How does a small protein hold on to a surface where strands meet helices and greasy side chains lie among charged ones? Covering the greasy groups releases water, but every polar group buried along with them needs a new partner. Our target, a bacterial macro domain-containing protein, poses this problem to a 73-residue minibinder.

Target sequence: MIREVEGDILLSGAQVIAHGIAPQDHFDSGLALALRERWPSMVRDYRHAAHARAPEPGGIWVWAGVDEQGKTQCIVNLITQGMLHSGRSAKPGKASLEDVGHALRELARYVRSEGVSSLALPCVATGVGGLDWSEVKPLVVRHLGDLEIPVILYEVYRKGVAAEEKLA

Starting binder: MRFRLRLGERVSFVSPNGTVSAELSPSGRTVRVEVDGIRYSITSPYREGDRVYFPIYVYDEDDDVTEFLIELR

The predicted pose of the binder on its target:
Amino acid sequence: MIREVEGDILLSGAQVIAHGIAPQDHFDSGLALALRERWPSMVRDYRHAAHARAPEPGGIWVWAGVDEQGKTQCIVNLITQGMLHSGRSAKPGKASLEDVGHALRELARYVRSEGVSSLALPCVATGVGGLDWSEVKPLVVRHLGDLEIPVILYEVYRKGVAAEEKLA
Amino acid sequence: MRFRLRLGERVSFVSPNGTVSAELSPSGRTVRVEVDGIRYSITSPYREGDRVYFPIYVYDEDDDVTEFLIELR
Repeated sequence: MIREVEGDILLSGAQVIAHGIAPQDHFDSGLALALRERWPSMVRDYRHAAHARAPEPGGIWVWAGVDEQGKTQCIVNLITQGMLHSGRSAKPGKASLEDVGHALRELARYVRSEGVSSLALPCVATGVGGLDWSEVKPLVVRHLGDLEIPVILYEVYRKGVAAEEKLA
Repeated sequence: MRFRLRLGERVSFVSPNGTVSAELSPSGRTVRVEVDGIRYSITSPYREGDRVYFPIYVYDEDDDVTEFLIELR
């Protein structure tokens, strides 16, 4: 059941937060930077994994961290973009609807197989990824719309504002 | 370090910060970890040849990381 909200996704109470990235993403801007600041261990682990065995566009990369107090956060990184190479450097390239669709399907599969109780995600692939939300939202509805859990779609970012998610 | 498990098996091992108990999820797609007061993370499994590995990262007080791999057999 998809609920559309405005707010700060980093304040979400959902069990899983998903977002879009590239195979060798450095988390340098936008939501990715906010995630790096909040969960630096995830970015370190991703950098390690991506160096040796970068995930493929259309896939997902799951990270679940637990602090000393036993507080957990699971983040599903949707690989929605490829890499753009220029000379000796590489940076996230543009997303494709095919990769977004495949990654959303893998996210739904993960939700079902692991018994995820709630999920939050933003307008994936529409920032650096360059896709139009009008093209992406139908894929979100198609792949996540029949999940029998709260799916909280953050359509409008409002820094510092906790959205009404109605998770329990 | 690497530990080979079938579905339904559990392993306990000693990390620098204490004992970690781990088992594969019923779906076989992730690992479940039980610890007391230990910082850790789990990440997506990866395939190497015919084998599938589930990483567990355990962090000490200085943020030094020890990697443990659970291998599905």

Every structure and every effect on binding here is a computed estimate, not a measurement. Each round alters the baseline, the best design so far. Changed residues are always the binder's, and the residues they touch are the target's.

## Round 1

Q: Glutamate in place of Gly8 and arginine in place of Glu61, both at loop positions with no steady target contact, would impair predicted recognition. True?

A: Not true; predicted recognition improves greatly, and this becomes the baseline. Neither new residue touches the target steadily. Binder Thr43 gains contact with Trp63, while binder Ser27, Arg29 and Thr30 loosen from Arg109 and Glu114. These contacts do not explain the gain.

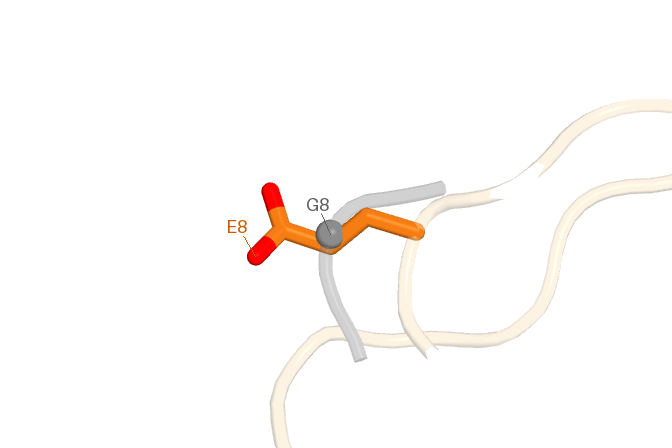
Glutamate in place of Gly8, with no target residue close enough to draw; close-ups show old side chains gray, new ones orange and target residues blue. In every panel, a dashed line is a polar contact in that particular model; a bond that most other predictions lack is treated as absent in the text.

## Round 2

Q: Ile42 pairs its backbone with Ala64, and Tyr57 rests against Asp45 and His48. Do alanine in place of Ile42 and phenylalanine in place of Tyr57 damage predicted binding?

A: They do; it suffers badly, and no reliable placement emerges. Alanine can still pair its backbone, so the cost may lie in weaker support for the strand or in the missing tyrosine hydroxyl.

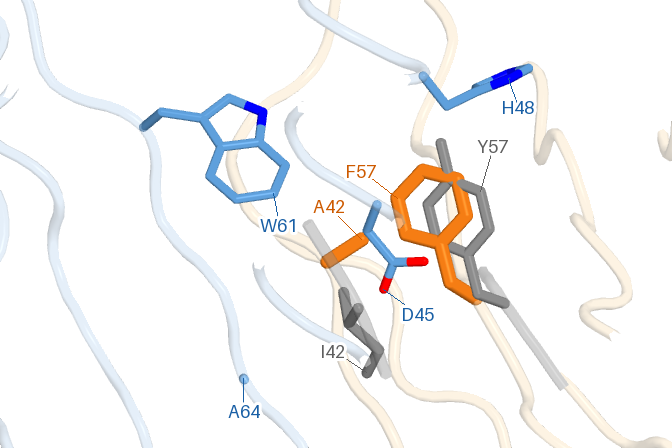
Phenylalanine in place of Tyr57 and alanine in place of Ile42, overlaid on the baseline, with target Asp45, His48, Trp61 and Ala64.

## Round 3

Q: Arg29 grazes Arg109, Ser113 and Glu114, while Glu67 hydrogen-bonds to His48. Might tyrosine in place of Arg29 and glutamine in place of Glu67 make a weaker predicted binder?

A: Yes, much weaker. Tyr29 meets Ser113 and binder Ser27 regains its bond to Glu114, but Gln67 only brushes His48 and binder Thr43 leaves Trp63. Those losses may outweigh the gains.

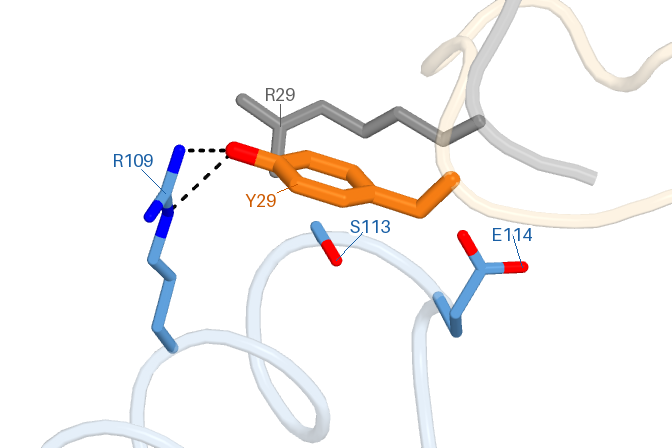
Tyrosine in place of Arg29, with target Arg109, Ser113 and Glu114.

## Round 4

Q: Tyr57 lies against Asp45 and His48, and Glu67 bonds to His48. Do tryptophan in place of Tyr57 and glutamine in place of Glu67 help, hurt or leave the prediction alone?

A: They hurt it greatly. Trp57 keeps both neighbors, but Gln67 has no steady partner. Glutamine has now appeared in two setbacks, suggesting that the lost charge matters, though it never comes alone.

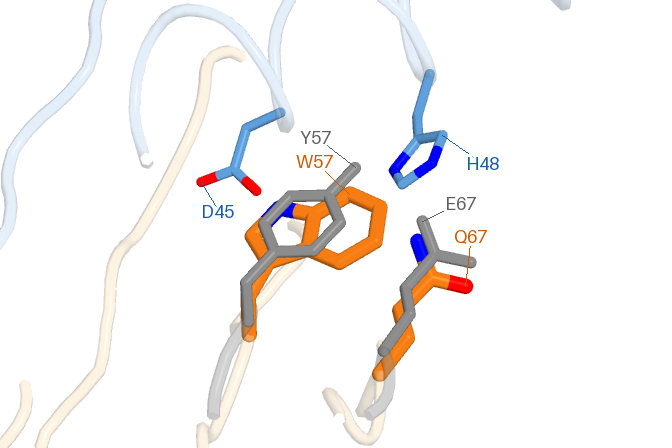
Tryptophan in place of Tyr57 and glutamine in place of Glu67, with target Asp45 and His48.

## Round 5

Q: Tyr46 leans on Arg53, and Asp63 grazes Arg44. Are methionine in place of Tyr46 and serine in place of Asp63 predicted to be enhancing, neutral or detrimental?

A: Strongly detrimental, with no dependable docking. An aromatic face and a carboxylate both suit arginine, and this pair plausibly removes a good partner from each of those target residues.

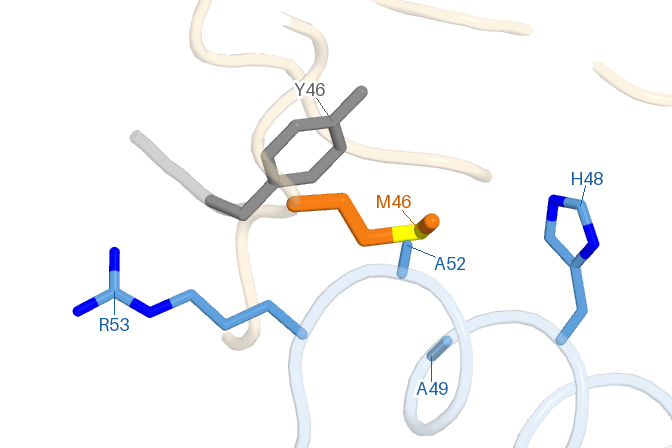
Methionine in place of Tyr46, with target His48, Ala49, Ala52 and Arg53.

## Round 6

Q: Tyr59 touches target Ser41 and hydrogen-bonds to Asp45; Glu67 bonds to His48. Any predicted benefit from lysine in place of Tyr59 and proline in place of Glu67?

A: None. They are a large liability, leaving the binder's position uncertain. Lysine could complement Asp45 but lacks the ring, and proline may disrupt its own strand.

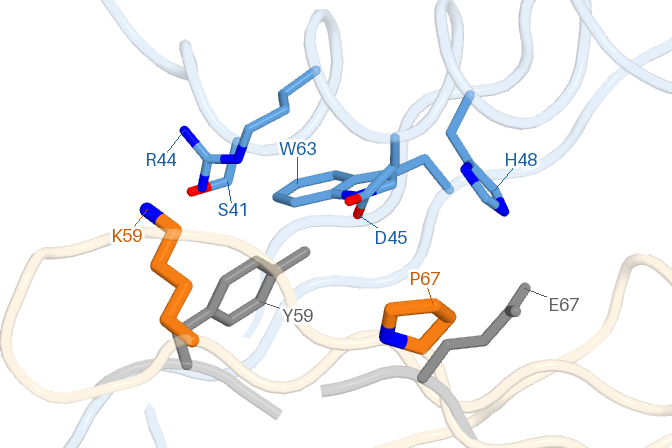
Lysine in place of Tyr59 and proline in place of Glu67, overlaid on the baseline, with target Ser41, Arg44, Asp45, His48 and Trp63.

## Round 7

Q: Arg29 skims the helix around Ser113, Tyr40 meets Val66 through backbone and side chain, and Tyr57 covers Asp45 and His48. Asparagine in place of Arg29, alanine in place of Tyr40 and tryptophan in place of Tyr57 would impair predicted recognition. True?

A: True, and severely. The binder shifts, Asn29 has no steady contact, and binder Glu67 loses its bond to His48. Trp57 keeps its neighbors. Ala40 retains the backbone bond but seems too small to cover Val66, which may contribute.

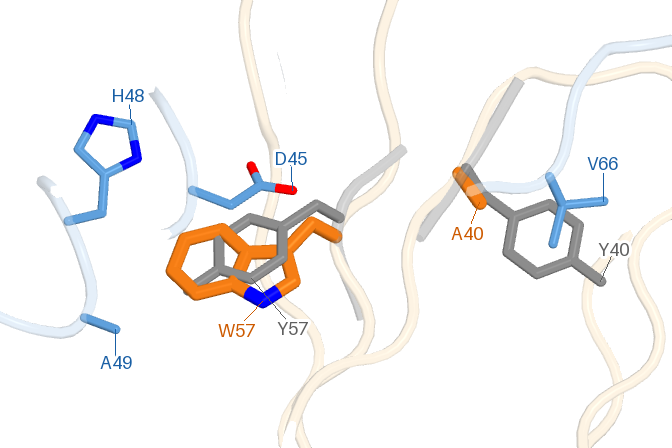
Alanine in place of Tyr40 and tryptophan in place of Tyr57, with target Asp45, His48, Ala49 and Val66.

## Round 8

Q: Ile42 pairs with Ala64, and Asp63 lightly touches Arg44. Do lysine in place of Ile42 and glutamate in place of Asp63 damage predicted binding?

A: They do, heavily, and no trustworthy complex results. Glutamate keeps the charge, so suspicion leans toward lysine, which, like alanine earlier, lacks isoleucine's strand-favoring branch.

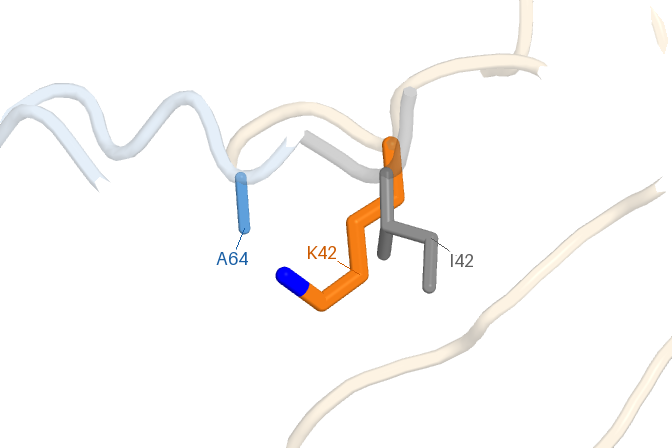
Lysine in place of Ile42, with target Ala64.

## Round 9

Q: Tyr46 contacts Arg53, and Tyr59 contacts target Ser41 and Asp45. Would histidine in place of Tyr46 and arginine in place of Tyr59 make a weaker predicted binder?

A: Yes, far weaker, with no settled placement. Histidine offers Arg53 a smaller ring, and arginine's attraction to Asp45 may not make up for tyrosine's shape.

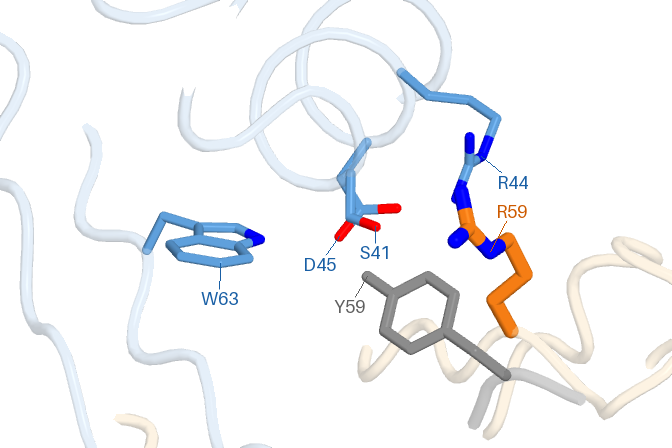
Arginine in place of Tyr59, overlaid on the baseline, with target Ser41, Arg44, Asp45 and Trp63.

## Round 10

Q: Val20 has no steady contact, Tyr40 meets Val66, and Thr43 touches Trp61 and Trp63. Do isoleucine in place of Val20, leucine in place of Tyr40 and valine in place of Thr43 help, hurt or leave the prediction alone?

A: They help, giving a new baseline. Ile20 stays off the target, Leu40 keeps both backbone and side-chain contact with Val66, and Val43 touches just Trp61. Binder Ser25, Ser27 and Thr30 gain hydrogen bonds to Glu114.

Greasy side chains plausibly suit this greasy strand, though no single change can take the credit. Binder Ser41 loses a hydrogen bond to Trp63 and binder Glu67 loses its bond to His48, so neither bond appears essential.

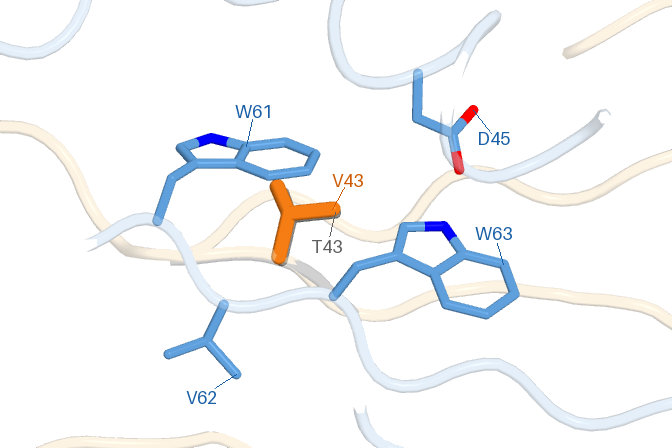
Valine in place of Thr43, with target Asp45, Trp61, Val62 and Trp63.

## Round 11

Q: Binder Ser41 hydrogen-bonds to Asp45 and sits against Trp63; Tyr57 covers Asp45 and His48. How would you classify arginine in place of Ser41 and lysine in place of Tyr57 for predicted affinity?

A: Highly detrimental; the docking becomes unreliable. Both charges complement Asp45 on paper, but arginine probably crowds serine's niche, and lysine gives up a flat ring.

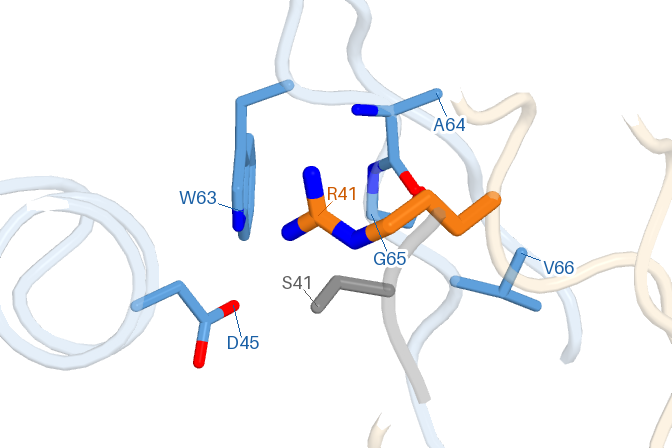
Arginine in place of binder Ser41, overlaid on the baseline, with target Asp45, Trp63, Ala64, Gly65 and Val66.

## Round 12

Q: Arg29 lies near the like-charged Arg109, and binder Ser41 bonds to Asp45. Any predicted benefit from glycine in place of Arg29 and alanine in place of Ser41?

A: None. The loss is large, with no credible placement. Glycine removes a possible repulsion but may loosen the loop, while alanine has no hydroxyl to offer Asp45.

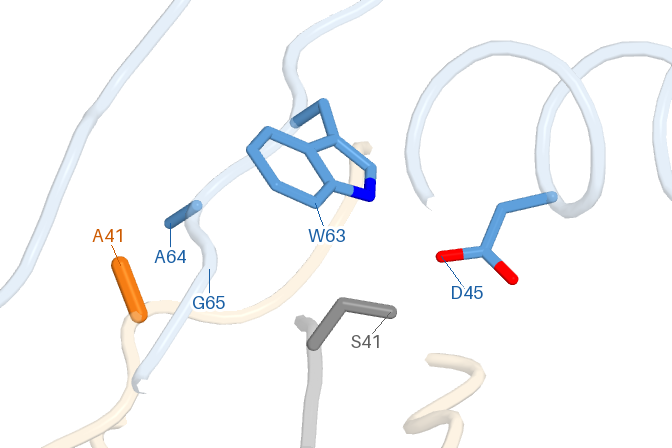
Alanine in place of binder Ser41, overlaid on the baseline, with target Asp45, Trp63, Ala64 and Gly65.

## Round 13

Q: Ser44 touches Trp61 and hydrogen-bonds to the Val62 backbone, while Glu48 grazes Arg53 and Glu67 grazes His48. Phenylalanine in place of Ser44, asparagine in place of Glu48 and serine in place of Glu67 would impair predicted recognition. True?

A: True, and greatly; no clear arrangement survives. Phenylalanine loses serine's side-chain bond and may crowd the end of the paired strand, although the lost charges could also matter.

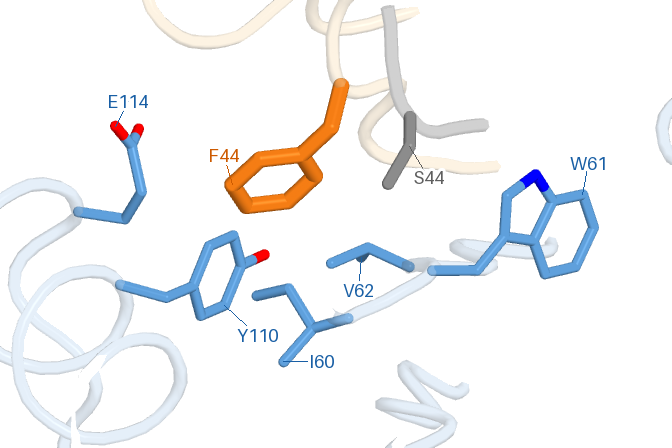
Phenylalanine in place of Ser44, overlaid on the baseline, with target Ile60, Trp61, Val62, Tyr110 and Glu114.

## Round 14

Q: Neither Asn17, in a loop, nor Val65, in a strand, steadily touches the target. Do arginine in place of Asn17 and isoleucine in place of Val65 damage predicted binding?

A: They don't; it improves, and both enter the baseline. Ile65 reaches His48, and binder Tyr59 settles against Asp45. Isoleucine's extra carbon probably closes a small gap, though Arg17, still without a steady contact, could act indirectly.

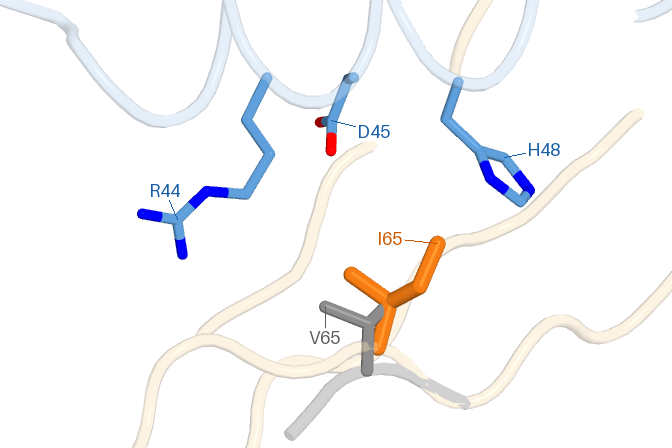
Isoleucine in place of Val65, with target Arg44, Asp45 and His48.

## Round 15

Q: Binder Ser41 bonds to Asp45, and Tyr46 rests on Arg53. Might aspartate in place of Ser41 and glutamate in place of Tyr46 make a weaker predicted binder?

A: Yes, much weaker, and its position is unresolved. Aspartate likely repels Asp45. Glutamate could pair with Arg53, but it sacrifices the aromatic face.

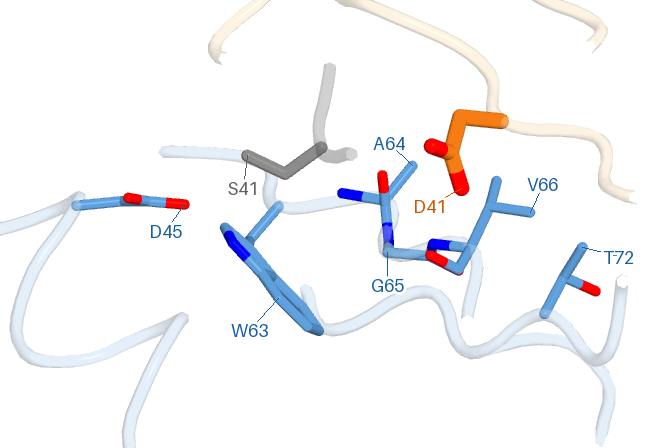
Aspartate in place of binder Ser41, overlaid on the baseline, with target Asp45, Trp63, Ala64, Gly65, Val66 and Thr72.

## Round 16

Q: Arg39 bonds to target Ser41 and lies along Asp67 and Glu68, Glu48 brushes Arg53, and Tyr59 bonds to Asp45. How do you rate isoleucine in place of Arg39, glutamine in place of Glu48 and leucine in place of Tyr59?

A: They hurt the prediction badly, leaving no convincing complex. Isoleucine removes a positive charge beside acidic residues and leucine cannot bond to Asp45; either could be costly.

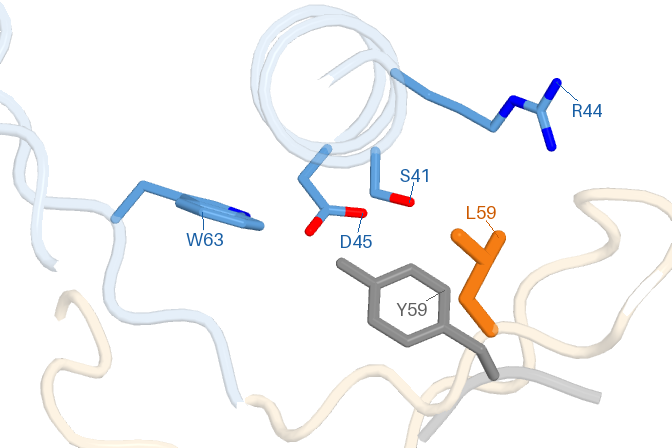
Leucine in place of Tyr59, overlaid on the baseline, with target Ser41, Arg44, Asp45 and Trp63.

## Round 17

Q: Leu40 pairs with Val66, and Tyr59 bonds to Asp45. Are proline in place of Leu40 and phenylalanine in place of Tyr59 predicted to be enhancing, neutral or detrimental?

A: Sharply detrimental, with the docking left in doubt. Proline has no backbone NH for strand pairing, and phenylalanine has no hydroxyl, so each may remove a hydrogen bond.

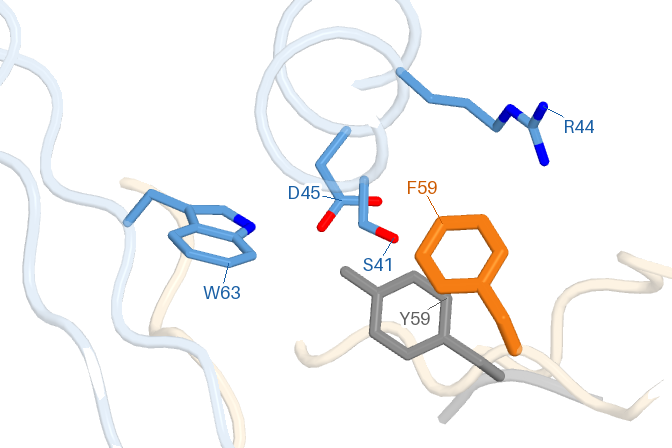
Phenylalanine in place of Tyr59, overlaid on the baseline, with target Ser41, Arg44, Asp45 and Trp63.

## Round 18

Q: Binder Ser41 and Tyr59 both hydrogen-bond to Asp45. Any predicted benefit from asparagine in place of Ser41 and histidine in place of Tyr59?

A: None. They are a major liability, and no firm placement emerges. Both can donate hydrogen bonds, but asparagine is bulkier than serine and histidine shorter than tyrosine, so their geometry probably does not fit.

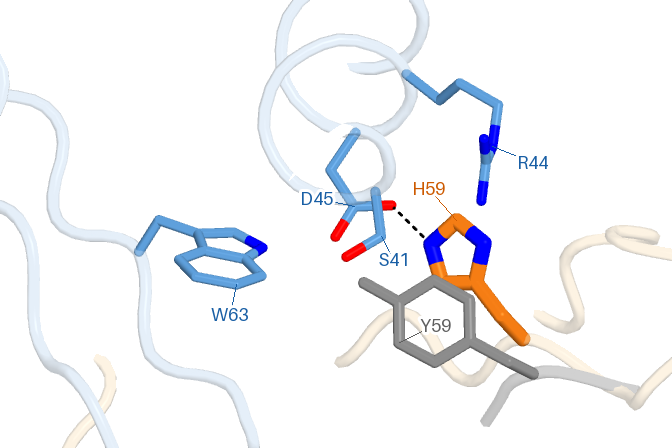
Histidine in place of Tyr59, with target Ser41, Arg44, Asp45 and Trp63.

## What the predictions favor

The best design comes from round 14 and carries forward the changes of rounds 1 and 10. It is predicted to be far better than the start, with a confidently modelled interface.

Final binder: MRFRLRLEERVSFVSPRGTISAELSPSGRTVRVEVDGIRLSIVSPYREGDRVYFPIYVYDRDDDITEFLIELR

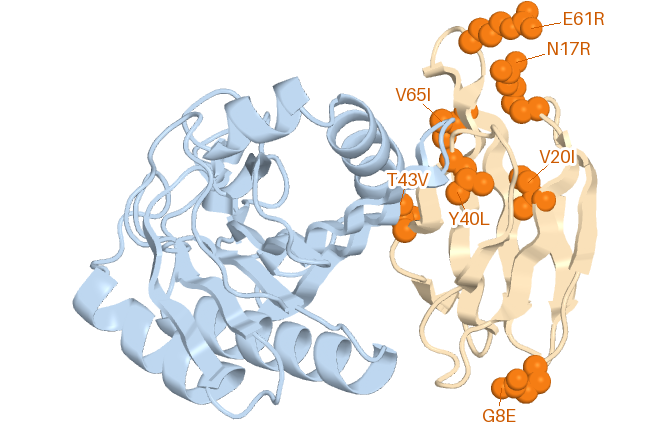
The final complex, with the target pale blue, the binder pale orange and side chains that differ from the start as orange spheres.

Because every round combines changes, preferences at single positions remain inferences. The predictions favor a binder strand whose positions 40, 42 and 44 pair with target Val66, Ala64 and Val62. They favor leucine at 40, branched greasy side chains at 42 and 43, and a small serine at 44.

On the neighboring helix, target Asp45 appears to want the hydroxyls of binder Ser41 and Tyr59, while target His48 is covered by binder Tyr57 and Ile65. Around the rim, binder Tyr46 meets Arg53, binder Asp63 forms a salt bridge with Arg44, and binder Arg39 lies along Asp67 and Glu68. The hydroxyls of binder Ser25, Ser27 and Thr30 serve Glu114.

The predictions argue against proline in the binder's strands, bulk at positions 41 and 44, an acid facing target Asp45, and replacing the tyrosines at 46, 57 and 59, even with side chains of complementary charge.